The binder covers a largely acidic surface of a bacterial Imm33 domain-containing immunity protein, made up of several strands, a helical stretch, the surrounding loops and the C-terminal tail. It is a 76-residue minibinder that meets this surface with its second and third helices. All structures and binding changes described here are computed, and none has been measured in an experiment.

Target sequence: MAKKFRLKAEDIKPLATGRGACFATDMITCNGKLVGFMYREAPDGPEDSGWRFMAGLEDQDYMDDPANHDVYDVNTIANYDPSIVPLLDEPEGSVFERTPGTKNFRPVTDWAPPED

Starting binder, the first lead: QRRYAFLSSLDLEGMKAALRAAKRELRQRKAAGEDDDETAEIRRFVRLARGAIRIYRILQARGDEEGIEELKRRYQ

Folding the sequences together gives this model.
Amino acid sequence: MAKKFRLKAEDIKPLATGRGACFATDMITCNGKLVGFMYREAPDGPEDSGWRFMAGLEDQDYMDDPANHDVYDVNTIANYDPSIVPLLDEPEGSVFERTPGTKNFRPVTDWAPPED
Amino acid sequence: QRRYAFLSSLDLEGMKAALRAAKRELRQRKAAGEDDDETAEIRRFVRLARGAIRIYRILQARGDEEGIEELKRRYQ
Repeated sequence: MAKKFRLKAEDIKPLATGRGACFATDMITCNGKLVGFMYREAPDGPEDSGWRFMAGLEDQDYMDDPANHDVYDVNTIANYDPSIVPLLDEPEGSVFERTPGTKNFRPVTDWAPPED
Repeated sequence: QRRYAFLSSLDLEGMKAALRAAKRELRQRKAAGEDDDETAEIRRFVRLARGAIRIYRILQARGDEEGIEELKRRYQ
């Protein structure tokens, strides 16, 4: 069954082109949530930016199910939430959390990717 | 015997199933306070499987069938 994406390909604008692929949870692309948490880890290949985006509302069972995630061009996620664009050049190891109700993110220092 | 199926013999759904099973075992071992060599092997498998699934999805999204076959050979 195909996912019901909230944006059409024809409405995607060049906000952050040429940045490779990323992964994001369905809460962003299918459920209308903004990016609430984002981190950059080691790329899984030459076309992978290393960026991973989530709404910040996902529980562990949601995160553990690979079906709740998908691959996107980084530009696609920037169209769902343009507030990420200023952070996309931050280095591997960067972790950011949205200040609720704003377009601003703060660095997170006491967090590491799950052992999975 | 292998704890988990060899990744090169699996399609994407099989890789996902293997990853879910490994994550479940890690949660069970963490709850039991286990942190032995077997637990470390499962963590390594989870890391490799997650990476393989991500590469597979990128290649699939680009229609790179040769890249998918090369990926499978890499994990033989």

## Variant 1: V46I

V46I leaves computed binding about the same. In helix 3 of the binder, valine and isoleucine both rest against D116, the last residue of the target's tail. The extra methyl group finds no new partner, and valine stays.

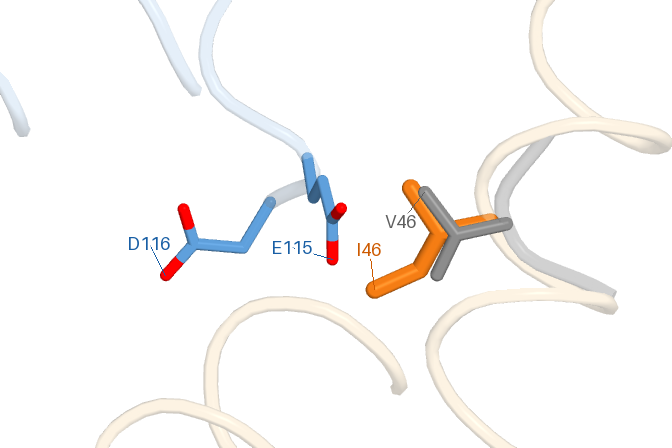
V46I near target E115 and D116, with the old side chain in gray, the new one in orange and target residues in blue. The close-ups each come from a single predicted structure, whose polar contacts are dashed; only those that persist from model to model count as bonds in the text.

## Variant 2: R50K

R50K is predicted to bind more weakly than the starting design. The binder's helix 3 arginine donates a hydrogen bond to the backbone of target D116, whereas the lysine variant cannot be placed reliably. Since the charge is preserved, the loss may reflect arginine's longer reach or its hydrogen-bonding geometry.

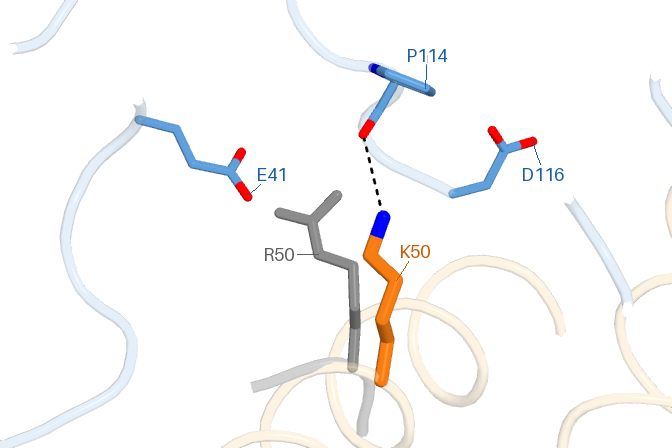
R50K with target E41, P114 and D116.

## Variant 3: R50P

With R50P, computed binding goes down sharply. No dependable bound structure emerges, so the explanation rests on general chemistry. Proline cannot supply the hydrogen bond to target D116 and probably also distorts helix 3. R50 is kept.

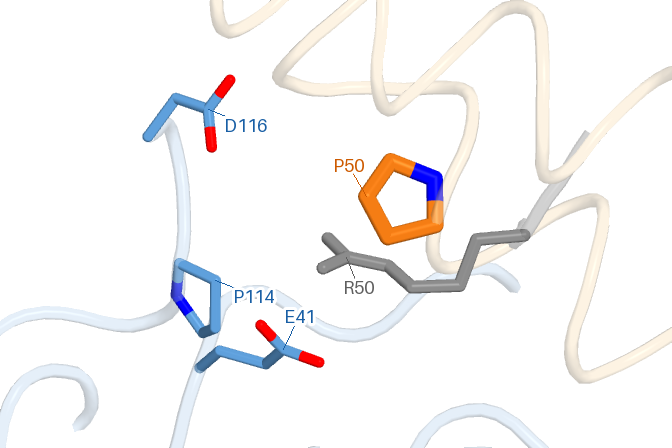
R50P beside target E41, P114 and D116.

## Variant 4: R57M

R57M ranks better than the starting design. The original arginine, in binder helix 3, lies against target F23 and V71 and hydrogen-bonds to the backbone of P66 and H69. Methionine gives up those bonds, keeps F23 and V71, and also touches D70. A flexible nonpolar side chain seems to suit this greasy patch on the strands better than a charged one. This variant becomes the current lead.

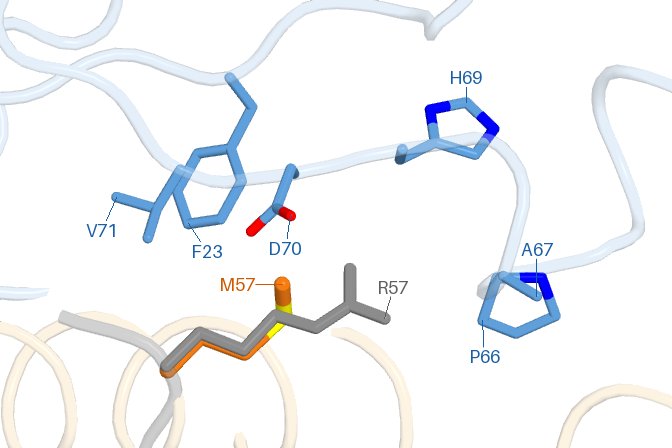
R57M among target F23, P66, A67, H69, D70 and V71.

## Variant 5: K23R

K23R is predicted to bind much more tightly than the current lead. In binder helix 2, lysine forms a salt bridge with target D64. Arginine stays against D64 but instead hydrogen-bonds to the backbone of both D64 and D116, plausibly tying the target's helix and tail together through its broad guanidinium group.

Other binder residues change partners and may contribute. R27 exchanges a salt bridge to target D61 for one to D116, and R50 loses a backbone hydrogen bond to target P114 while gaining a salt bridge to E41. The current lead now carries K23R+R57M.

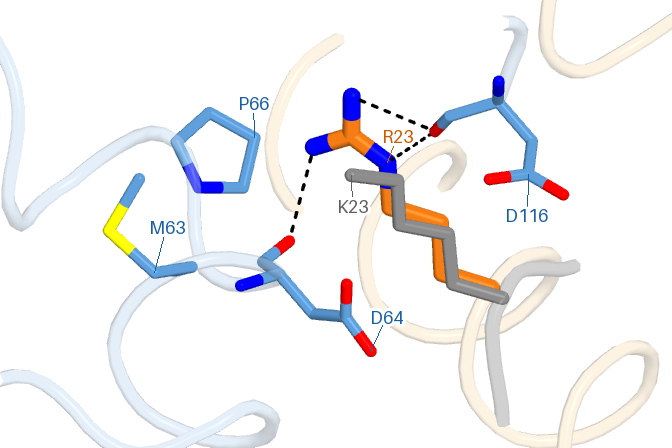
K23R with target M63, D64, P66 and D116.

## Variant 6: K16F

Computed binding goes down with K16F. The binder's helix 2 lysine leans on target P66, and phenylalanine reaches both P66 and A67, while binder R27 loses touch with target Q60. The wider contact may not repay the removal of a positive charge near an acidic surface. K16 stays.

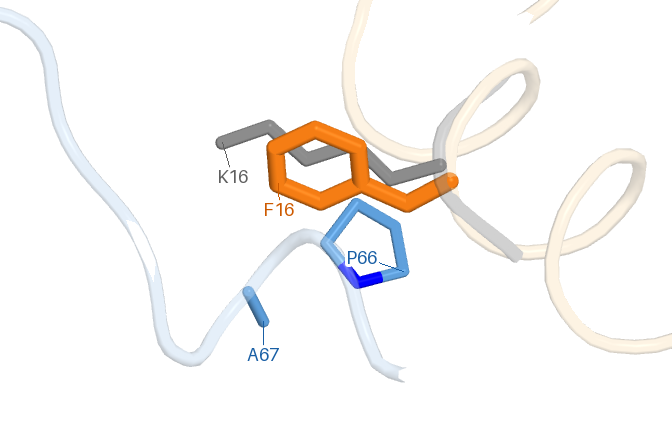
K16F next to target P66 and A67.

## Variant 7: E34A

E34A ranks about level with the current lead. This binder loop position makes no lasting contact with the target as either residue. Elsewhere, binder M57 picks up contact with target V71 and binder R50 loses its salt bridge to E41, with no evident net effect. The substitution is not carried forward.

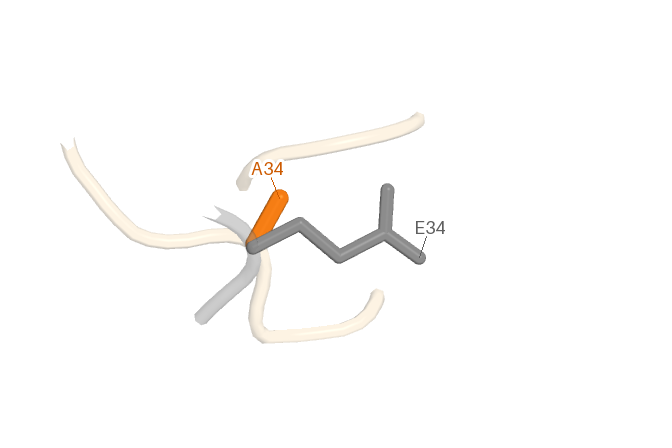
E34A, with no target residue close enough to be drawn.

## Variant 8: R27K

R27K ranks far worse than the current lead. From binder helix 2, arginine touches target Q60 and forms salt bridges with D64 and D116. Lysine pairs only with D61, and an added contact between binder M57 and target V71 does not compensate. Positive charge alone appears insufficient here, probably because lysine cannot span the target's helix and tail in the same way.

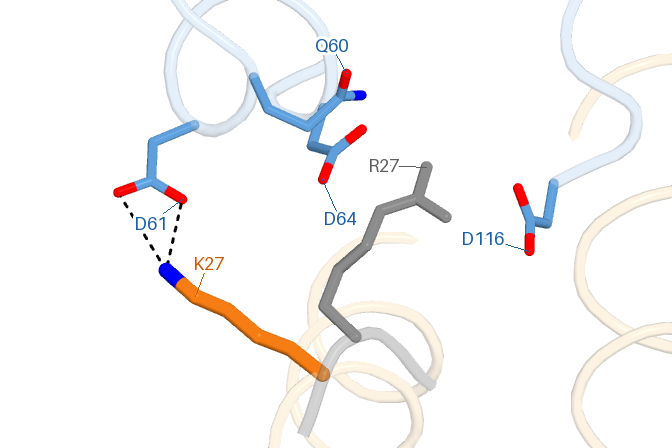
R27K with target Q60, D61, D64 and D116.

## Variant 9: R54M

R54M is predicted to bind much more weakly. The binder's helix 3 arginine sits against target F23, D44 and R52, with salt bridges to E41 and D44 that presumably outweigh the like charge of R52. Methionine instead meets C22, F23, D48 and V71, and the binder shifts on the target.

New contacts form elsewhere, but binder R23, L26 and R27 each lose an interaction with target D116. The salt bridges of R54 therefore seem to help hold the whole binder in register, and the arginine stays.

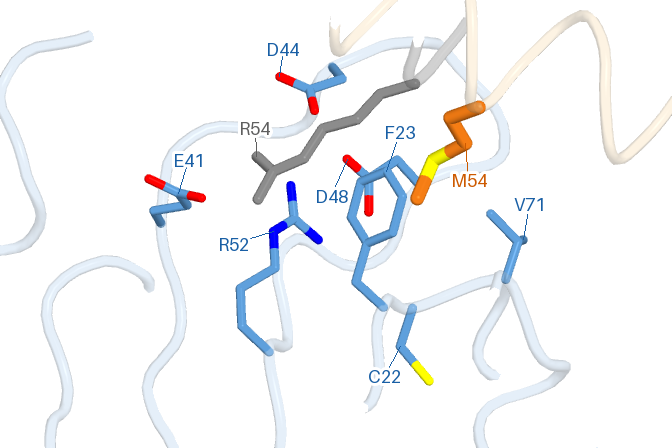
R54M among target C22, F23, E41, D44, D48, R52 and V71.

## Variant 10: R47M

Computed binding drops steeply with R47M. In binder helix 3, arginine lies along target E115 and forms a salt bridge with it, while methionine only grazes it. Binder R27 also leaves target Q60 and D116 and pairs with D61, which suggests a looser hold on the tail.

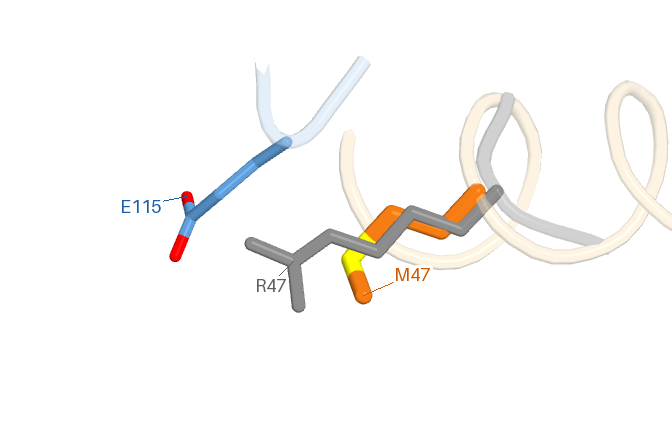
R47M beside target E115.

## Variant 11: R47V

R47V ranks far worse than the current lead. The short, neutral valine makes only glancing contact with target E115 and D116. Binder R27 again loses its salt bridge to D116, and binder R50 comes near the like charge of target R52. The missing pairing with E115 is a likely cause shared with methionine.

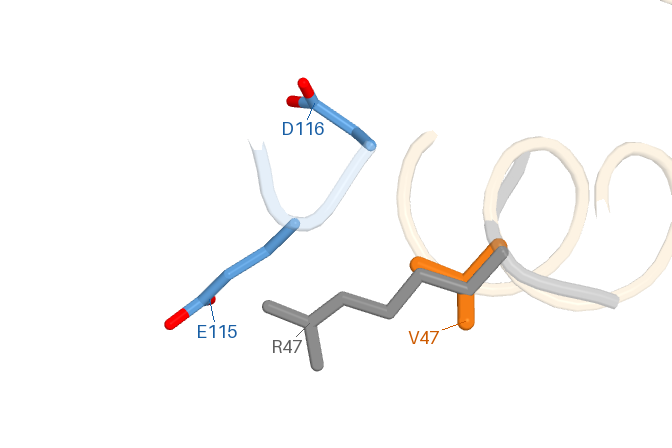
R47V near target E115 and D116.

## Variant 12: R54D

With R54D, the design is predicted to bind far more weakly. Aspartate still touches target F23 and D44, but it forfeits the salt bridges and puts a negative charge beside D44. At the target's tail, binder R23 and R27 lose their bonds to D116, and R47 no longer lies against E115. Repulsion probably hurts, although the methionine result suggests that losing arginine is already costly.

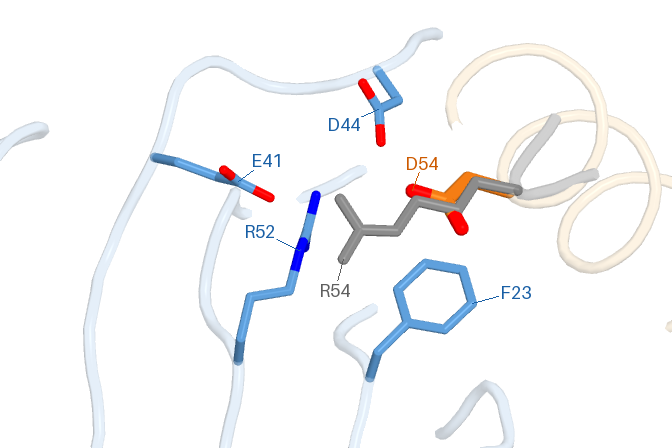
R54D with target F23, E41, D44 and R52.

## Variant 13: I55V

I55V makes little difference to computed binding. In the current lead, this helix 3 isoleucine only brushes target D44. Valine settles against D44 more fully, while binder R27 loses contact with target Q60. Either branched side chain appears acceptable, and isoleucine is retained.

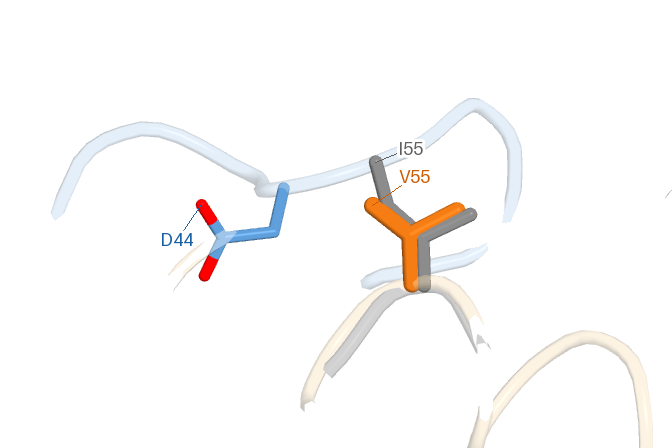
I55V next to target D44.

## Variant 14: R47Q

R47Q is predicted to bind more weakly. Glutamine keeps the contact with target E115 but cannot form a salt bridge, and binder R27 once more loses its pairing with D116. The penalty is smaller than with methionine or valine, perhaps because this polar side chain stays against E115. R47 remains in the current lead.

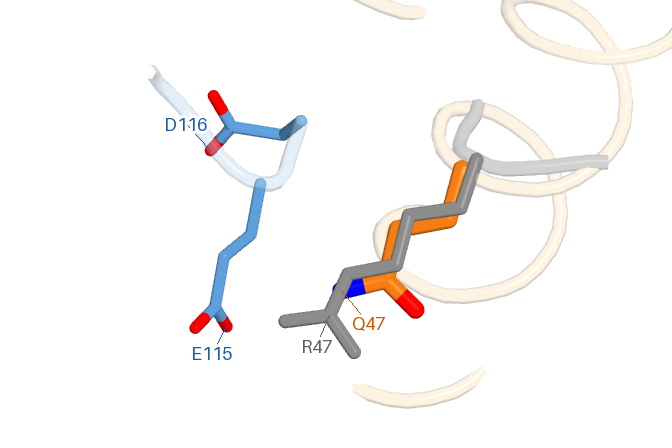
R47Q near target E115 and D116.

## Variant 15: R20V

R20V ranks worse than the current lead. The binder's helix 2 arginine contacts target D65 and pairs with its charge. Valine touches D65 and P66 without that pairing, and binder R27 slips off target Q60. The added nonpolar contact apparently cannot replace the salt bridge, so R20 stays.

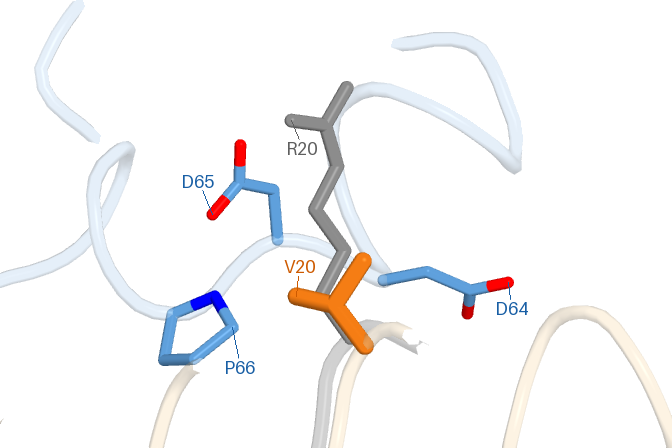
R20V with target D64, D65 and P66.

## Variant 16: R23P

Computed binding goes down by a wide margin with R23P. The bound arrangement is too uncertain to read contacts from. Proline cannot donate the hydrogen bonds that arginine makes to the backbone of target D64 and D116, and it likely kinks binder helix 2 as well.

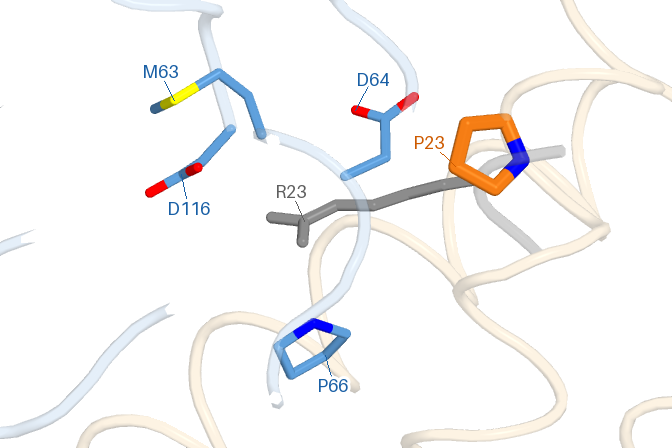
R23P beside target M63, D64, P66 and D116.

## Variant 17: R27M

R27M is predicted to bind much more weakly than the current lead. Its position on the target is unresolved, but a neutral methionine cannot reproduce arginine's salt bridges to target D64 and D116. Together with R27K, this suggests that the site needs both the charge and the shape of arginine.

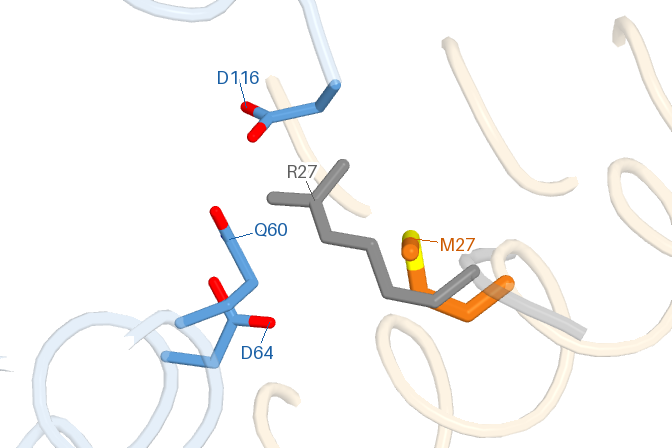
R27M with target Q60, D64 and D116.

## The final design and the target's preferences

The best design carries K23R+R57M and is predicted to bind far more tightly than the start, with a confidently modelled interface.

Final binder: QRRYAFLSSLDLEGMKAALRAARRELRQRKAAGEDDDETAEIRRFVRLARGAIRIYMILQARGDEEGIEELKRRYQ

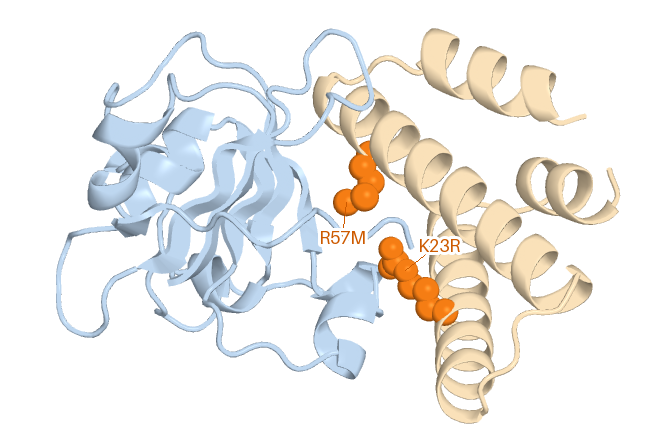
The final complex, with the target in pale blue, the binder in pale orange and the side chains from K23R+R57M as orange spheres.

The predictions favor a binder that meets this target's acidic residues with arginines and covers its F23 patch with nonpolar side chains. Binder R23 and R27 link target D64 to D116 in the tail, and lysine ranks far worse at both positions. Binder R47 pairs with target E115, R54 with E41 and D44, R50 with E41, and R20 with D65. Every replacement tried for these arginines lowers computed binding.

Binder position 57 is the exception, where methionine is favored over arginine against target F23. Binder I58 shares that patch, L19 touches target P66, L26 touches D116 and R62 pairs with E47, although none of these is tested by substitution. Conservative changes at binder positions 46 and 55, and alanine at loop position 34, make little predicted difference.

The changes to avoid, according to the predictions, are proline within the contacting helices, lysine as a stand-in for arginine, phenylalanine at binder position 16, and neutral or acidic side chains in place of the salt-bridging arginines, above all at 27, 47 and 54.